Mutating a nanobody against a Spo0E-like protein

The target is the Spo0E-like sporulation regulatory protein from Caloranaerobacter azorensis.

Target sequence: MDLLQSIRQAEIQLEVAESIFNHAEDPELIDIAIIDMLSAEKKLNRLRKLAKKEGVKSGNYITSFR

Starting nanobody, numbered sequentially along the chain: QVQLQESGGGLVQAGGSLRLSCAVSGITVSSALMYWYRQAPGKQRELVAIIGTRGRTHYADSAKGRFTISRDNTKNTVYLQMDNLKPEDTAVYYCNALFNHRTYWGQGTQVTVSS

Predicted complex (target, then binder):
Amino acid sequence: MDLLQSIRQAEIQLEVAESIFNHAEDPELIDIAIIDMLSAEKKLNRLRKLAKKEGVKSGNYITSFR
Amino acid sequence: QVQLQESGGGLVQAGGSLRLSCAVSGITVSSALMYWYRQAPGKQRELVAIIGTRGRTHYADSAKGRFTISRDNTKNTVYLQMDNLKPEDTAVYYCNALFNHRTYWGQGTQVTVSS
């Protein structure tokens, strides 16, 4: 899975957890959602830093059939 | 274009209060999950508070009982009321929004609490 796809997946996972935070009524589901939101935000931060670093150096990236 | 602009930071004595504002354009704050984060020099960014689209709030342990997140939908603005400030609250405070699979950050506002 490439880095852009990983960022996109983490953004979707974050939004799912935040939908649960907004709509769930079970206190344990809300607590789990908060854990997932914070964890996903940390993951996004790391992935975005890596993408910035790799984007500067991977401006030469090539598709597999070129 | 989505923009978040924090304001209201400054220098305050311990025990004092500040109210931070996050003015938002390009999205409606009631449709986004809104966060306050902070980052002290040499430390990792940490969560302070969350307000959900339905108004549910959550606070980090360091903020509970002292800080209040709120929003004003007519001004499209999110607030952080900070009371009983301590030197350890010294940090750059960031507003953050999650909307439609995307996250948006402001540039931050400096809060400095002197002893």

All structures and binding changes here are computed, and none has been confirmed by measurement.

Q: The binder's Y35, in CDR1, hydrogen-bonds to the target's E18 and lies against E18 and M37. Its G52, in CDR2, grazes the target's F21 and N22. Is Y35P with G52S neutral for binding?

A: No, it is predicted to be detrimental, and the starting design stays. The mutant has no reliable pose. Proline removes a hydrogen-bonding group and may distort the backbone, while serine may crowd the target, so either could be responsible.

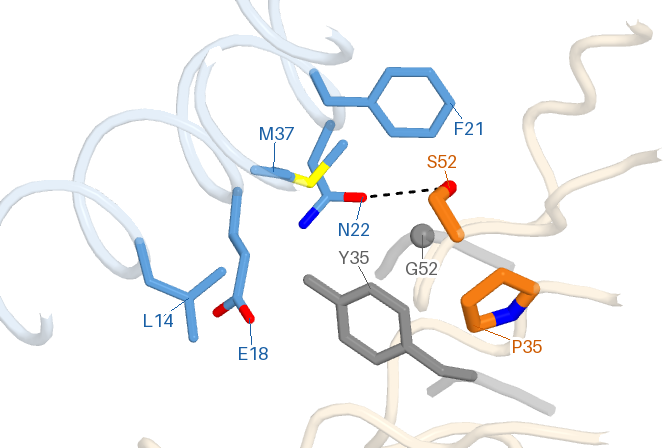
G52S and Y35P near the target's E18, F21, N22 and M37, with old side chains gray, new ones orange and target residues blue. Each close-up shows one of several predicted models, with close polar atoms joined by dashes; only those that persist from model to model count as bonds in the text.

Q: Does G52I alone, beside the target's F21 and N22, leave binding better or worse than in the starting design?

A: Far worse, by prediction, with no dependable placement on the target. Glycine's light contact may mean that there is little room here for a branched side chain.

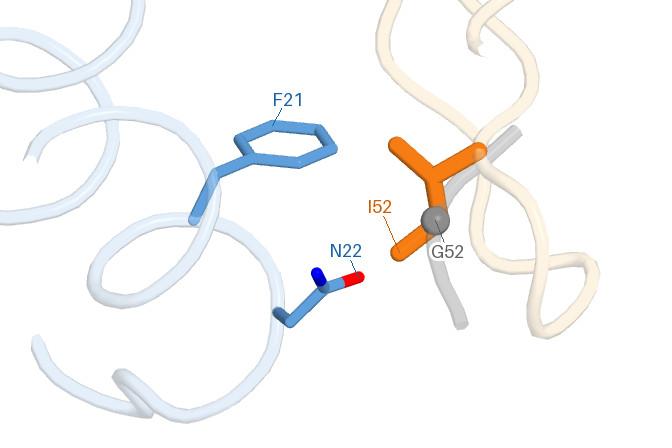
G52I beside the target's F21 and N22.

Q: G52D puts a charged side chain at that same spot. Should I worry about binding?

A: Yes, it is predicted to worsen sharply, again without a trustworthy pose. Since both oily and acidic side chains fail, the cause is probably space, or a backbone shape that suits glycine.

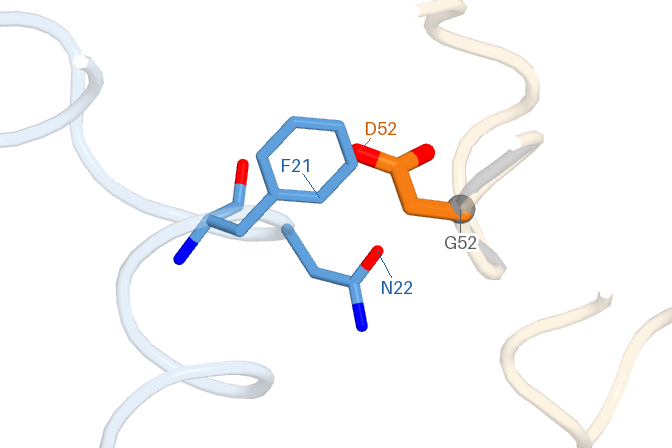
G52D, laid onto the earlier pose, by the target's F21 and N22.

Q: Y35R replaces the binder's tyrosine on the target's E18 and M37, and F99H changes a CDR3 residue with no lasting target contact. Is this mutant a weaker or stronger partner?

A: Stronger, the prediction says, and it becomes the best design so far. The pose shifts and R35 forms a salt bridge with the target's E41, while H99 makes no lasting contact. The binder's I50 trades the target's M37 for I34, its L98 picks up M37, and its T103 hydrogen-bonds to E41. The charge pair is a plausible cause, but neither mutation is tested alone.

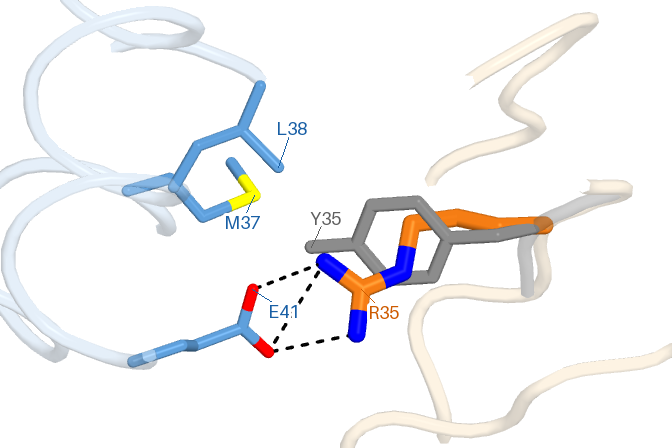
Y35R near the target's M37, L38 and E41, with the old binder laid onto the new pose.

Q: The binder's L98, in CDR3, now rests against the target's L14, E18, M37 and E41. Is L98F a neutral change?

A: No, it is predicted to be very detrimental. The pose moves, and F98 touches only the target's E15 and E18. The ring probably cannot fit where leucine does, and so gives up the hydrophobic contact with L14 and M37.

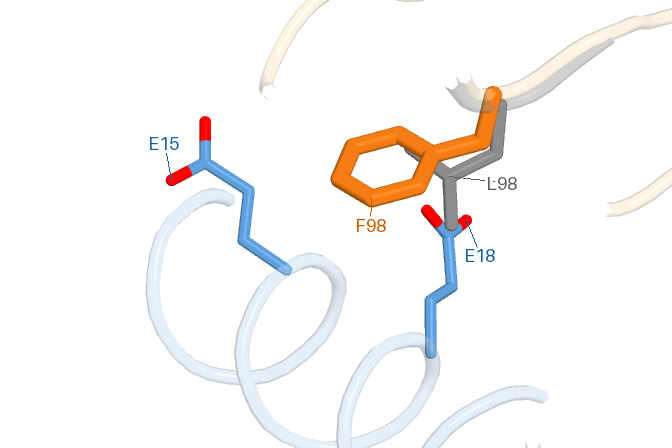
L98F by the target's E15 and E18, with the old binder laid onto the new pose.

Q: The binder's R56, in CDR2, hydrogen-bonds to the backbone of the target's F21 and A24 and lies along F21 and I30. With R56Y, does the nanobody hold the target better or worse than the best design so far does?

A: Much worse, as modelled. Y56 still touches F21 and I30, but the backbone hydrogen bonds vanish and the pose shifts. Arginine can donate to the carbonyls exposed at the end of a helix, which tyrosine apparently cannot reproduce here.

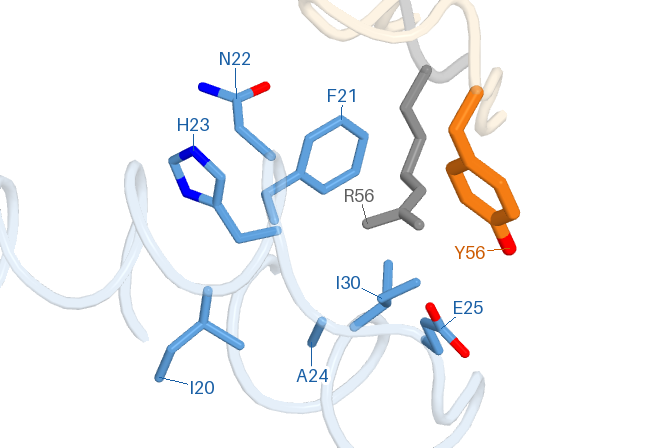
R56Y among the target's F21, A24 and I30.

Q: The binder's L33, in CDR1, sits against the target's F21 and M37. Should I worry that L33T will wreck binding?

A: No, it is expected to enhance it, and the mutation is kept. T33 gives up those contacts and hydrogen-bonds to the target's E18, while the binder's T103 loses its bond to E41. A small hydroxyl-bearing side chain probably suits the neighboring carboxylate better than leucine does.

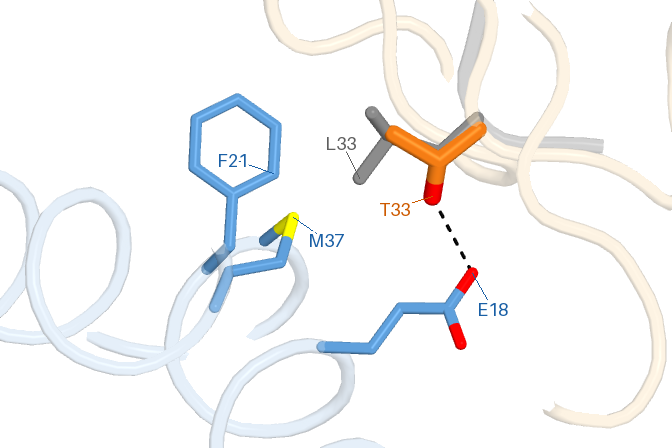
L33T near the target's E18, F21 and M37.

Q: The binder's T53, in CDR2, hydrogen-bonds to the target's N22, with both backbone and side chain involved. Is the T53D mutant a weaker or stronger partner?

A: Weaker, in the prediction. D53 keeps the bonds to N22 but brings a negative charge close to the target's E18, so repulsion is the likely cost.

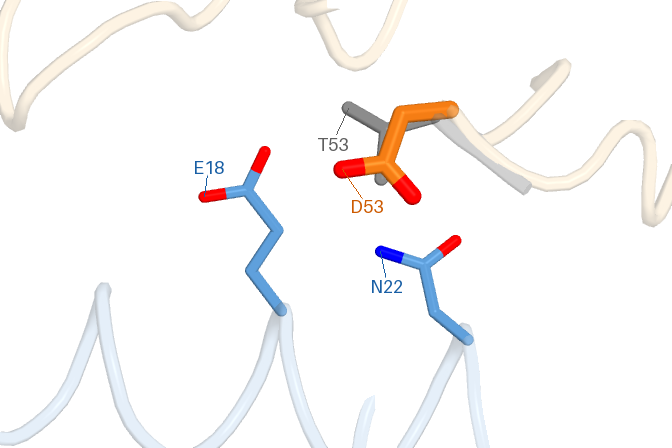
T53D beside the target's E18 and N22.

Q: In the best design so far, the binder's G52 still just brushes the target's F21 and N22. Is G52Q neutral?

A: No, predicted binding falls steeply, and no convincing pose emerges. Even a flexible, uncharged side chain seems to be more than this position can hold.

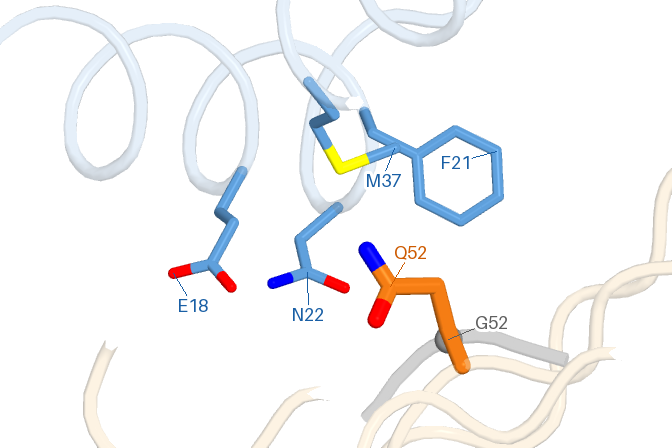
G52Q near the target's E18, F21, N22 and M37.

Q: With T33 in place, the binder's L98 contacts the target's L14, E18 and M37. Does L98F now leave binding better or worse?

A: Far worse again, by computation. F98 touches L14, E15 and E18 but not M37, and the binder's T53 loses a hydrogen bond to the target's N22. New contacts elsewhere, including a salt bridge from the binder's R35 to E18, do not compensate. Both L98F mutants lose M37 at this position, suggesting that leucine's shape matters.

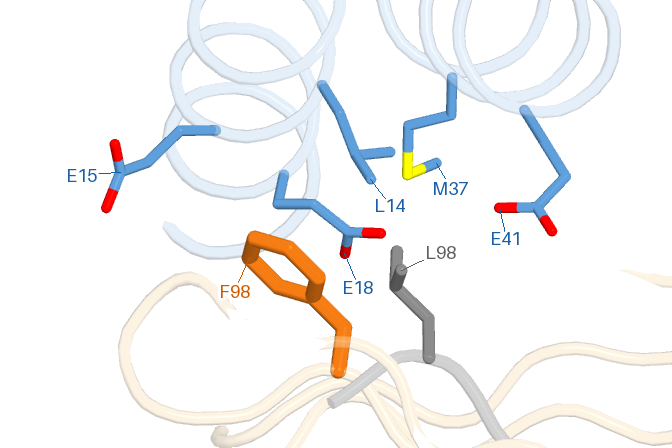
L98F among the target's L14, E15, E18 and M37.

Q: G52N and T53S together change the binder's glycine by the target's F21 and N22 and its threonine bonded to N22. Should I be worried?

A: Yes, binding is predicted to be much poorer, and the pose is uncertain. Serine retains a hydroxyl, so the earlier glycine mutants make G52N the likelier cause, though this pair cannot settle it.

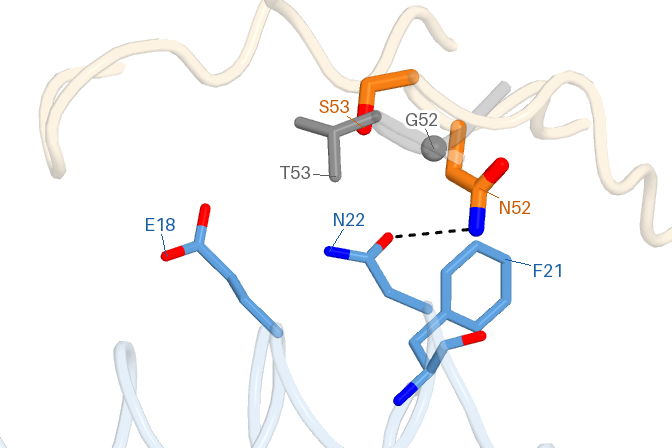
G52N and T53S near the target's E18, F21 and N22.

Q: The binder's I50, in CDR2, nestles against the target's F21 and I34. Is the I50F mutant a weaker or stronger partner?

A: Weaker, the modelling suggests. F50 keeps both neighbors and reaches the target's M37, but the binder's L98 loses M37. The larger ring may simply displace a contact that was already useful.

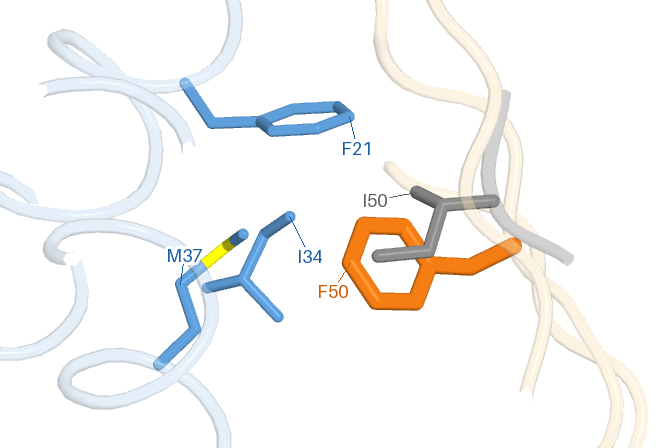
I50F against the target's F21, I34 and M37.

Q: R56E replaces the binder's arginine that bonds to the backbone of the target's F21 and A24 and touches F21 and I30. Is it neutral?

A: No, it is computed to be highly detrimental. E56 retains only contact with F21. A carboxylate cannot donate hydrogen bonds to carbonyls, and those same bonds disappear with tyrosine, so they are probably central to arginine's role.

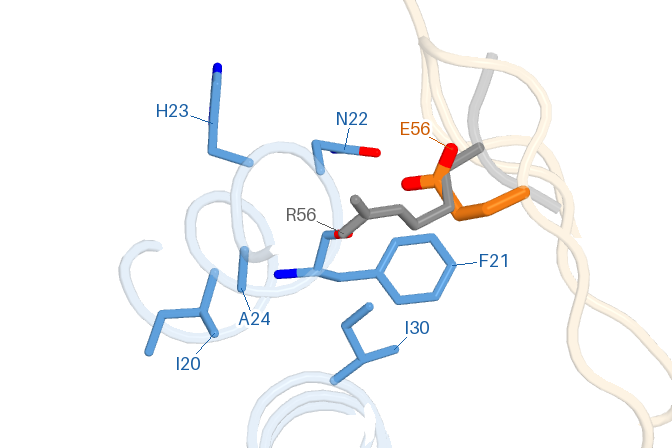
R56E near the target's F21, A24 and I30.

Q: The binder's T33 hydrogen-bonds to the target's E18. Does T33R leave binding better or worse?

A: Far worse, according to the prediction, with no credible pose. Arginine could in principle pair with E18, but it is probably too long for a site where threonine does better than leucine.

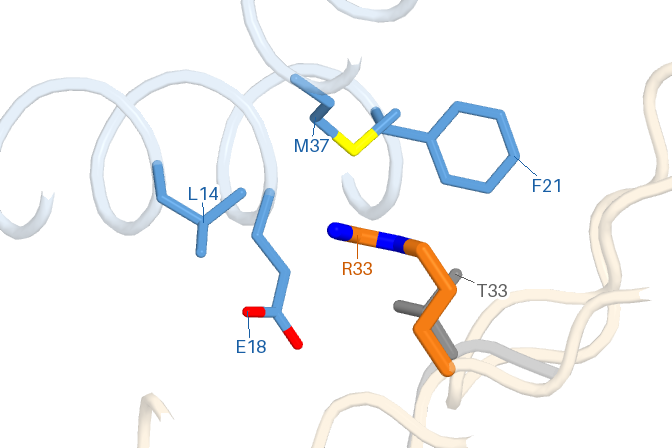
T33R among the target's L14, E18, F21 and M37.

Q: T33S changes the binder's residue bonded to the target's E18, and I50R changes the one against F21 and I34. Should I fear for binding?

A: Yes, a large loss is predicted. S33 keeps the bond to E18, and R50 forms salt bridges with the target's E18 and E41. However, the pose shifts, position 50 leaves I34, the binder's R35 switches from E41 to E18, and its L98 loses L14 and E18. Arginine beside a hydrophobic patch is the likelier problem, although the mutations are not separated.

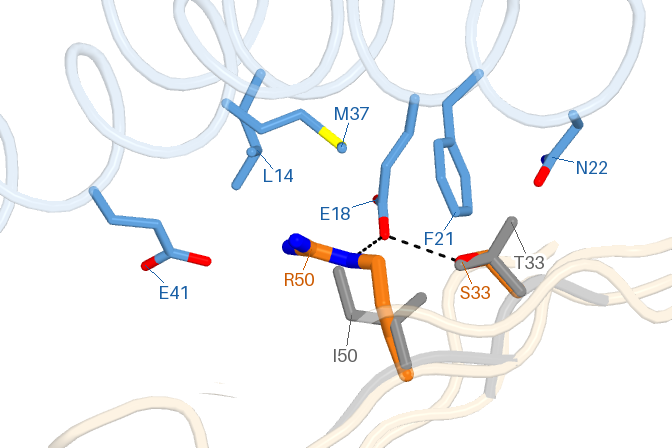
I50R and T33S near the target's E18, F21, M37 and E41, with the old binder laid onto the new pose.

Q: I50L swaps the binder's isoleucine on the target's F21 and I34 for its isomer. Is this mutant a weaker or stronger partner?

A: Weaker, as computed. L50 touches the same residues, so the contacts do not explain the loss. Isoleucine's branching may just fit better.

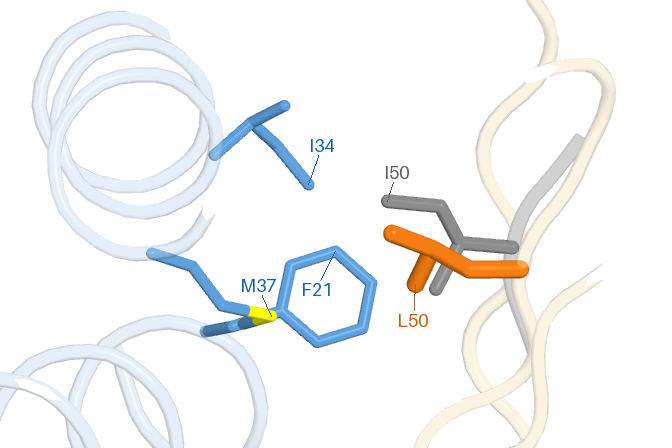
I50L by the target's F21, I34 and M37.

Q: Is G52N on its own, at the binder's glycine skimming the target's F21 and N22, a neutral change?

A: No, it is predicted to do great harm. N52 touches F21 and hydrogen-bonds to N22, but the binder's T53 loses its bonds to N22 and its T33 loses the bond to the target's E18. A side chain here seems to push its neighbors off their partners, which would fit every mutant at this position.

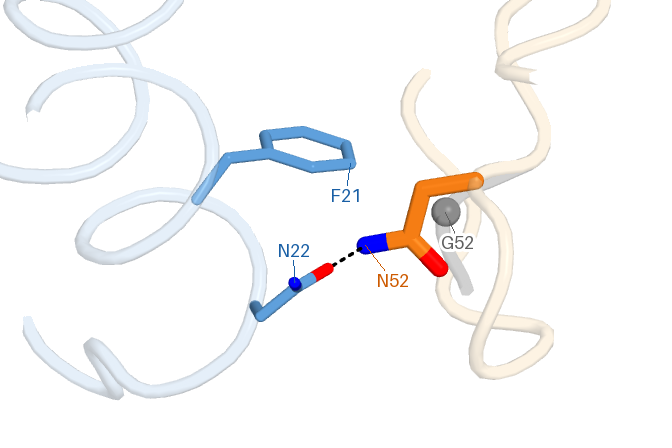
G52N against the target's F21 and N22.

Q: The binder's R102, in CDR3, makes only glancing contact with the target's R48. Does R102Y leave binding better or worse?

A: Better, by prediction, and the mutation is kept. Y102 lies against R48, and the binder's T103 regains its hydrogen bond to the target's E41. The gain probably comes from replacing a like charge with an aromatic ring, a good partner for arginine.

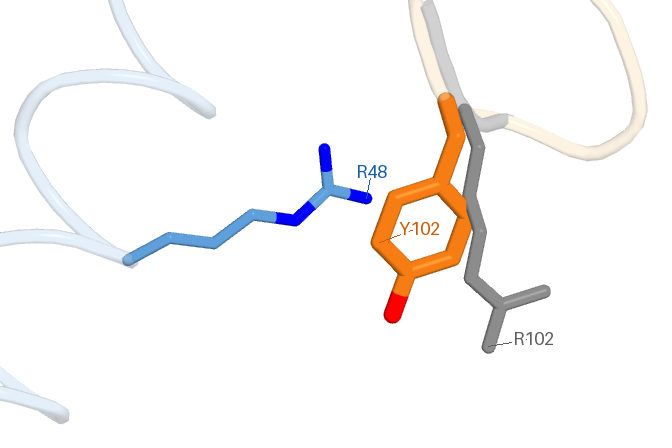
R102Y beside the target's R48.

The best design overall carries L33T, Y35R, F99H and R102Y. It has a confidently modelled interface and is predicted to bind far better than the starting nanobody.

Final sequence: QVQLQESGGGLVQAGGSLRLSCAVSGITVSSATMRWYRQAPGKQRELVAIIGTRGRTHYADSAKGRFTISRDNTKNTVYLQMDNLKPEDTAVYYCNALHNHYTYWGQGTQVTVSS

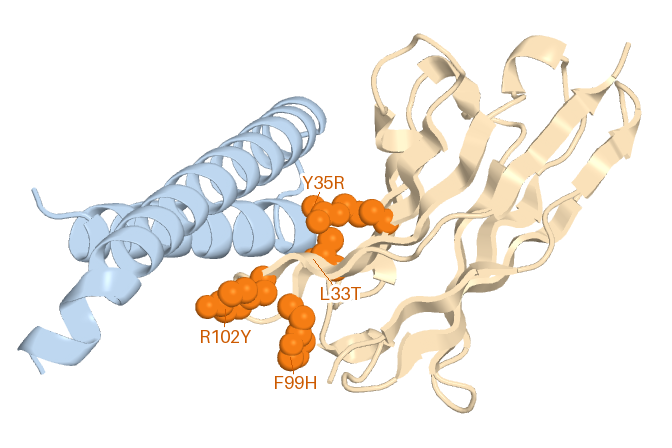
The final complex, with the target pale blue, the binder pale orange and the side chains that differ from the start as orange spheres.

The predictions favor a binder that covers this target's hydrophobic patch with well-fitted aliphatic side chains: isoleucine at 50 against the target's F21 and I34, and leucine at 98 against L14 and M37. Around these, they favor the binder's small T33 bonded to the target's E18, T53 bonded to N22, R56 bonded to the backbone of F21 and A24, and Y102 against R48. The binder's R35 pairs with the target's E41, though its benefit is seen only together with F99H. The binder's R54, H58 and H101 also hydrogen-bond to the target's H23, D31 and E15, respectively, but are never mutated.

The predictions argue against replacing the binder's G52 or R56, placing phenylalanine at 50 or 98, leucine at 50 or a long side chain at 33, and bringing an acid near the target's E18. Added contacts, even salt bridges, tend not to help when they dislodge existing ones.